# Antibody variants against a Micromonospora cytoplasmic protein

The target is a cytoplasmic protein from Micromonospora, possibly a single domain of it.

Target sequence: MATFDEWLTAYDVVYRALPATSDLACPNCGHRTLRIVFTARPAAAEGYVSFWCDTCLEGIYVSRAPVPPGVTARSTDEPSEERNRGIPDYRLVT

Starting antibody Fv, numbered sequentially along each chain: VH: QVQLVQSGAEVKKPGSSVKVSCKASGGTSSSLNIHWVRQAPGQGLEWIGRIFDLFDDINYNQKFKGRATITADKSTSTAYMELSSLRSEDTAVYYCARLVLIPTGFTYYWGQGTLVTVSS VL: QIQLTQSPSSLSASVGDRVTITCSASSSVNSVYWYQQKPGKAPKAWIYYTSTLQSGVPSRFSGSGSGTDYTLTISSLQPEDFATYYCQQSNRDSSTFGGGTKVEIK

All structures and outcomes here are computed predictions, not measurements, and real binding may differ.

## The H2 and H3 loops and their light-chain partners

Problem 1. Writing H: for the heavy chain, L: for the light chain and no prefix for the target, what follows from H:F52→L in CDR-H2 together with L:S90→R in CDR-L3?

Solution. The pair comes out far behind in the prediction, so the starting design remains the template, meaning the best design so far. H:F52 rests against L8 and D12, and L:S90 hydrogen-bonds to D5, but the variant cannot be placed reliably. Losing the ring or crowding D5 with a long arginine could be responsible.

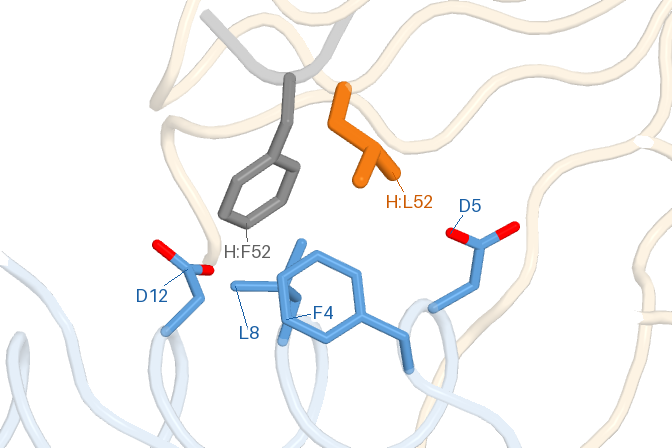
H:F52→L near F4, D5, L8 and D12, with the old side chain gray, the new one orange and target residues blue. Dashes in these pictures mark polar contacts in a single prediction; the text goes by what most predictions agree on, which may be fewer bonds.

Problem 2. What does shortening a CDR-H3 side chain with H:L101→V do?

Solution. The edit is computed to be about neutral and is not kept. Leucine touches L24, whereas valine meets V13, and H:N33 gains a hydrogen bond to T9. The exchange appears roughly even.

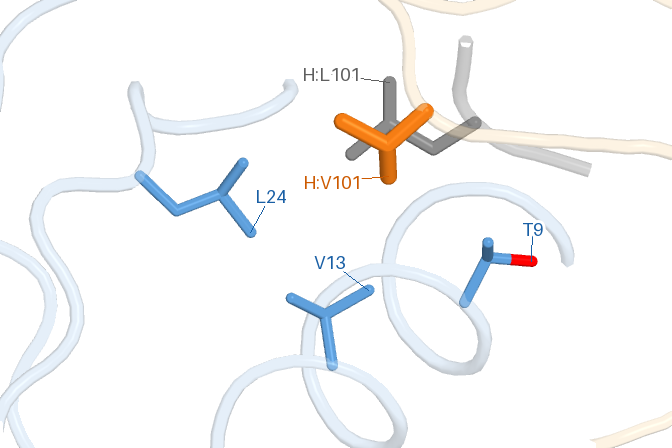
H:L101→V with target residues T9, V13 and L24.

Problem 3. How does H:F55→I in CDR-H2 fare?

Solution. It comes out far ahead in the prediction and becomes the template. Phenylalanine lies against L8, Y11 and V62, while isoleucine retains only L8. A smaller, branched side chain may fit this hydrophobic patch more easily, though the contacts alone do not explain the gain.

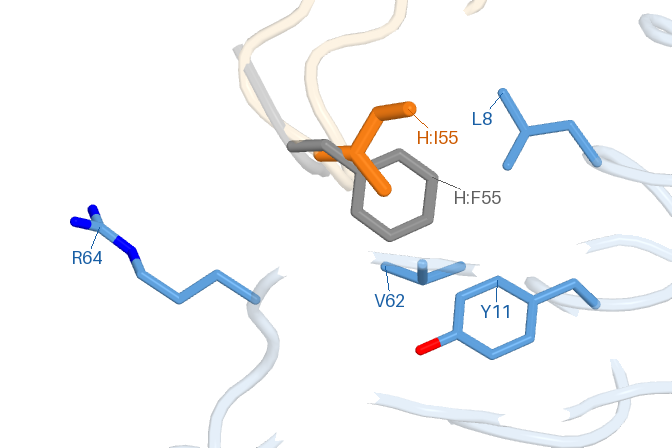
H:F55→I beside target L8, Y11, V62 and R64.

Problem 4. What happens when L:Y49→F removes a hydroxyl from CDR-L2?

Solution. The result is computed to be highly unfavorable. Tyrosine sits against M1, A2 and N28 and hydrogen-bonds to the backbone and side chain of N28. With phenylalanine, no dependable complex emerges. Since the ring is retained, the hydroxyl's bonding is the likely loss.

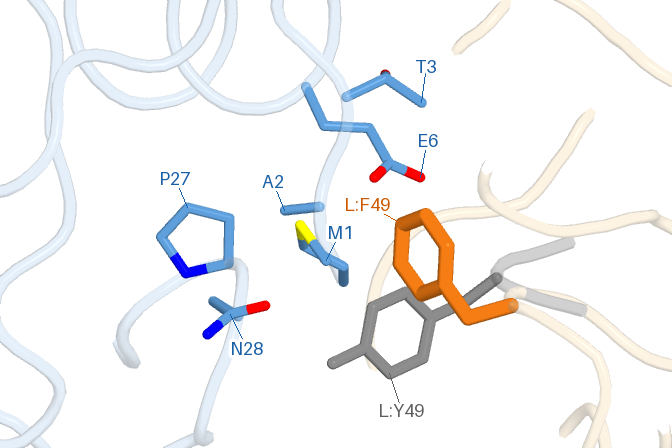
L:Y49→F among target M1, A2, E6, P27 and N28.

## Around D5, E6 and P27

Problem 5. What comes of pairing H:R50→L in CDR-H2 with H:Y108→A in CDR-H3?

Solution. This step falls far behind in the prediction. H:R50 forms a salt bridge with D5, and H:Y108 hydrogen-bonds to it. The variant's placement is uncertain, plausibly because neither new side chain can satisfy a carboxylate, but the edits cannot be judged separately.

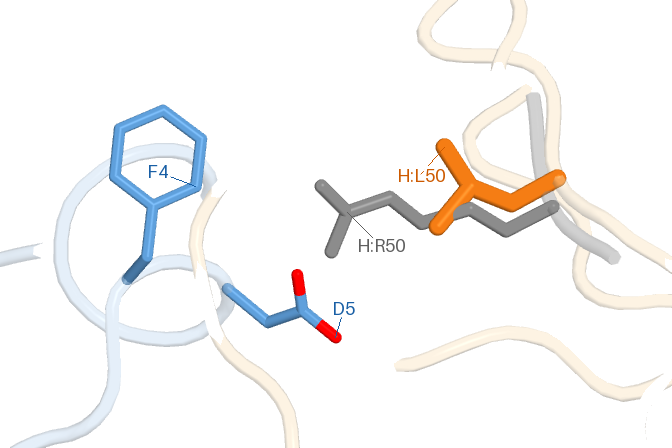
H:R50→L next to target F4 and D5.

Problem 6. How does H:F52→Y combine with H:Y108→D?

Solution. Together they are computed to be strongly unfavorable. In the current template, H:F52 contacts F4, D5 and L8, and H:Y108 bonds to D5. The variant has no trustworthy docking. An aspartate could repel D5, although the hydroxyl added at H:52 may also contribute.

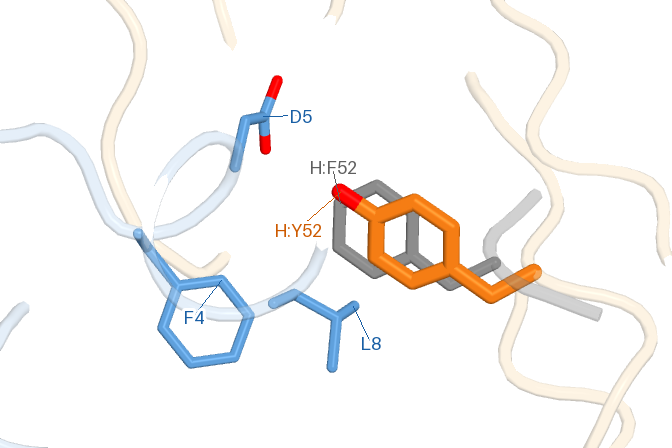
H:F52→Y near target F4, D5 and L8, with the variant laid onto the template's pose.

Problem 7. What is the effect of H:F106→R in CDR-H3?

Solution. The prediction puts it far behind. The phenylalanine ring lies across E6, T9 and P27, and with arginine the complex is poorly defined. Despite the acidic E6 nearby, this site seems to prefer a flat, nonpolar surface to a flexible positive side chain.

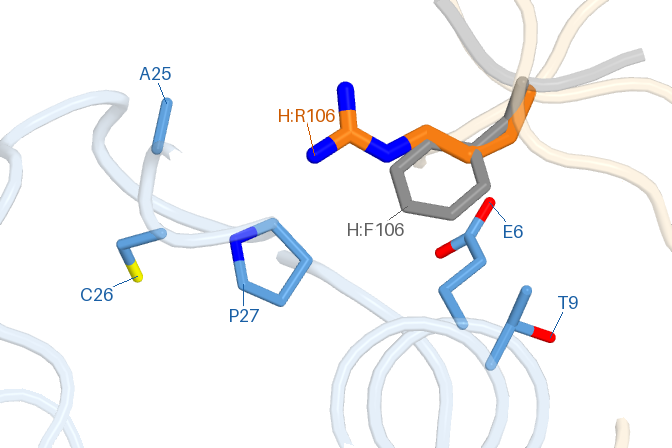
H:F106→R with target E6, T9, A25, C26 and P27.

Problem 8. Where does H:L101→Y together with L:Y49→F rank?

Solution. It comes out far behind in the prediction. The edits alter the H:L101 contact with L24 and remove the L:Y49 hydroxyl near N28, leaving no reliable arrangement. L:Y49→F does comparable harm alone in step 4, so little can be inferred about H:L101→Y.

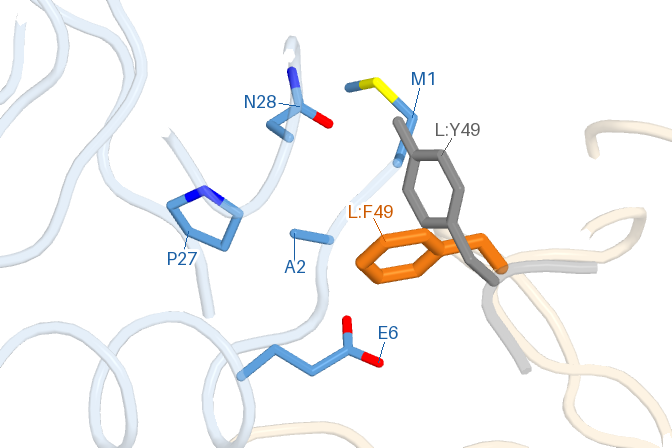
L:Y49→F near target M1, A2, E6, P27 and N28.

Problem 9. What does a positive charge from H:Y108→K do?

Solution. The edit is computed to be unfavorable. Tyrosine hydrogen-bonds to D5, while lysine only grazes it, so opposite charge alone appears insufficient. The light chain's contacts also shift. L:N30 loses its packing and backbone bond with M1, and L:Y49 loses its bond to the N28 side chain. New hydrogen bonds from L:N30 to target R91 and from L:Y33 to T3 apparently do not compensate.

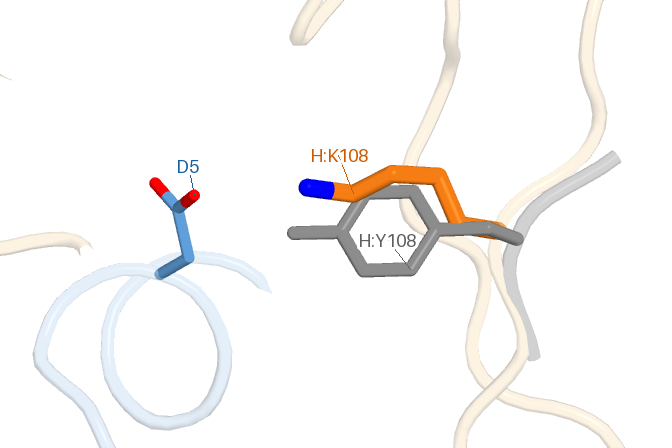
H:Y108→K beside target D5.

## Across the heavy and light loops

Problem 10. What results from H:I55→W in CDR-H2 with L:N91→V in CDR-L3?

Solution. This variant trails far behind in the prediction. H:I55 leans on L8, and L:N91 only brushes F4 and T94. The new residues cannot be located with confidence. Excess bulk at H:55 would agree with step 3, but the valine may share the blame.

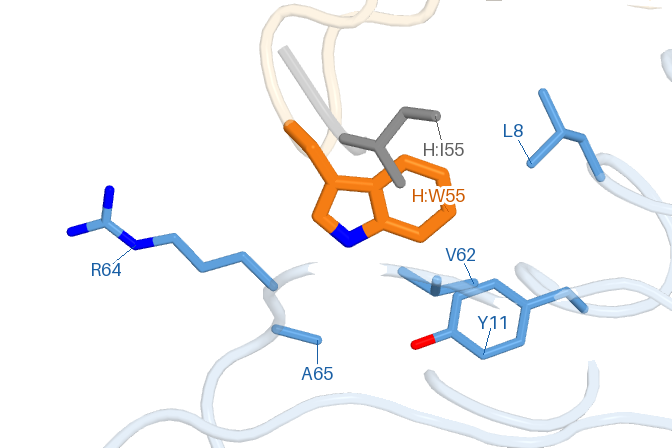
H:I55→W among target L8, Y11, V62, R64 and A65.

Problem 11. How does the larger ring of L:Y49→W compare?

Solution. It is computed to be unfavorable. Tryptophan settles against P27, giving up tyrosine's contacts with M1, A2 and N28. Together with step 4, this suggests that the site needs tyrosine's particular hydrogen-bonding geometry as well as a ring.

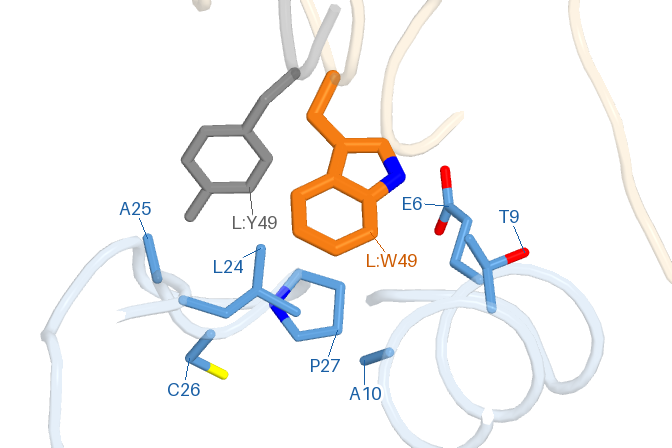
L:Y49→W near target E6, T9, L24 and P27, with the old binder laid onto the new pose.

Problem 12. What does H:V100→Q in CDR-H3 change?

Solution. The design drops far behind in the prediction. Valine makes only a glancing contact with T9, yet glutamine leaves the docking uncertain. The contacts do not explain this; valine may help shape the loop.

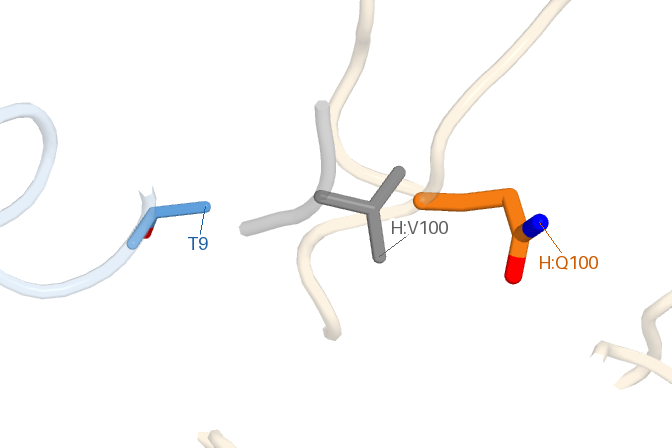
H:V100→Q near target T9, with the variant laid onto the template's pose.

Problem 13. What follows from L:Y33→N in CDR-L1?

Solution. This edit is computed to be very unfavorable. Tyrosine both presses against E6 and hydrogen-bonds to it, whereas the variant yields no convincing complex. Asparagine can form hydrogen bonds too, but is probably too short to fill the same role.

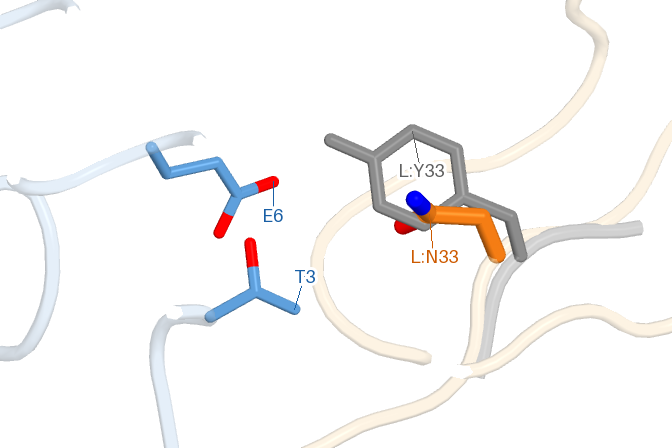
L:Y33→N with target T3 and E6.

Problem 14. How does L:T52→R in CDR-L2 fare?

Solution. It comes out ahead in the prediction and joins H:F55→I in the template. Neither threonine nor arginine holds a consistent contact with the target, so direct interactions offer no explanation. Longer-range attraction to the target's acidic residues is one possibility.

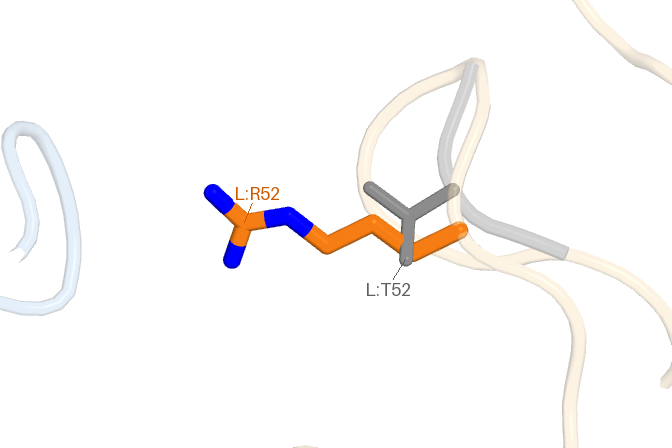
L:T52→R, with no target residue close enough to be drawn.

## Facing the N-terminal helix

Problem 15. What happens with H:L99→H in CDR-H3 and L:Y48→N in the framework?

Solution. The combination is computed to be strongly unfavorable. H:L99 sits against D5 and E6, and L:Y48 skims E6. The variant's position on the target is unresolved. Histidine may fit leucine's space poorly, or the tyrosine may support nearby loops, and this step cannot distinguish the two.

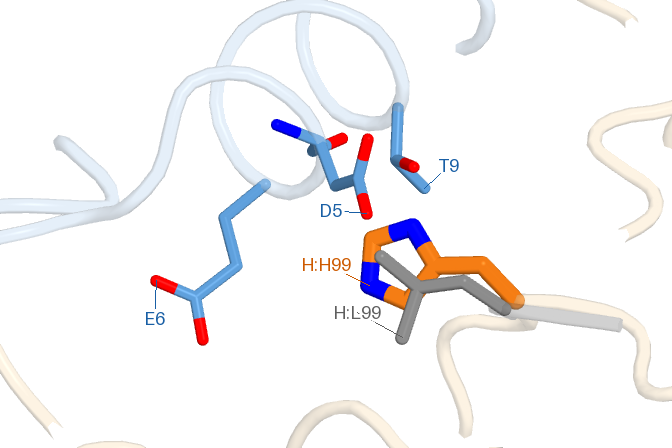
H:L99→H near target D5, E6 and T9, with the variant laid onto the template's pose.

Problem 16. What does enlarging the ring with H:F52→W do?

Solution. It comes out about level in the prediction, and the template keeps phenylalanine. Tryptophan preserves the contacts with F4 and L8 but not the one with D5. The site seems to tolerate a larger aromatic group without rewarding it.

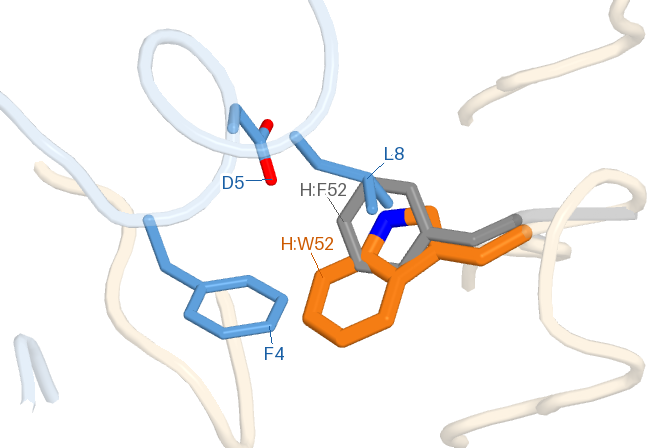
H:F52→W beside target F4, D5 and L8.

Problem 17. What is the effect of H:N33→L in CDR-H1 with H:D57→L in CDR-H2?

Solution. The pair is computed to be favorable, and both edits enter the template. H:N33 scarcely reaches D5 and T9, whereas H:L33 nestles against D5 and L8. H:D57 has no lasting contact, whereas H:L57 meets F4. Nearby, H:F52 gains contact with D12 and H:L54 with Y15, while H:I55 loses L8. Broader nonpolar coverage of the helix is a plausible cause, though neither edit can be credited alone.

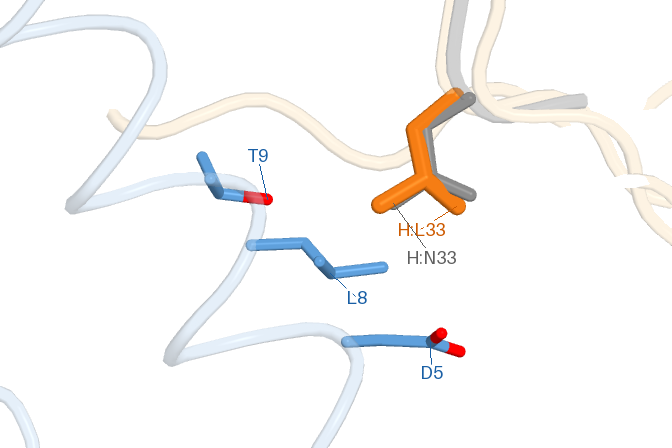
H:N33→L with target D5, L8 and T9.

## The whole interface

The best design carries H:N33→L, H:F55→I, H:D57→L and L:T52→R. It comes out far ahead of the start in the prediction, with a confidently modelled interface.

Final sequence: VH: QVQLVQSGAEVKKPGSSVKVSCKASGGTSSSLLIHWVRQAPGQGLEWIGRIFDLIDLINYNQKFKGRATITADKSTSTAYMELSSLRSEDTAVYYCARLVLIPTGFTYYWGQGTLVTVSS VL: QIQLTQSPSSLSASVGDRVTITCSASSSVNSVYWYQQKPGKAPKAWIYYTSRLQSGVPSRFSGSGSGTDYTLTISSLQPEDFATYYCQQSNRDSSTFGGGTKVEIK

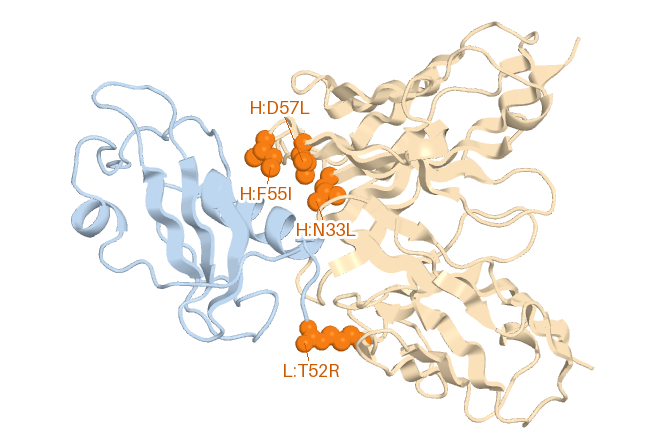
The final complex, with the target pale blue, the binder pale orange and side chains that differ from the start as orange spheres.

The predictions favor a binder that gives the target's N-terminal helix well-placed polar partners. D5 takes a salt bridge from H:R50 and hydrogen bonds from H:H35 and L:S90. E6 pairs with L:Y33, and the neighboring loop residue N28 with L:Y49, and both sites favor tyrosine. Tyrosine is also preferred to lysine at H:108, although its bond to D5 is not evident in the final complex. Further out, H:S31 bonds to D12 and R16, while L:N30 and L:R92 engage the target's termini.

Around these bonds, the predictions favor nonpolar side chains of suitable size: phenylalanine at H:106, phenylalanine or tryptophan at H:52, isoleucine at H:55, leucine or valine at H:101, and leucines at H:33 and H:57, tested only together. Valine at H:100 and arginine at L:52 are preferred despite little or no direct contact.

They disfavor a bulky ring at H:55, loss of the tyrosines at L:33 and L:49, and replacing the aromatic residues at H:106 or H:108 with positive charges merely because the target is acidic there.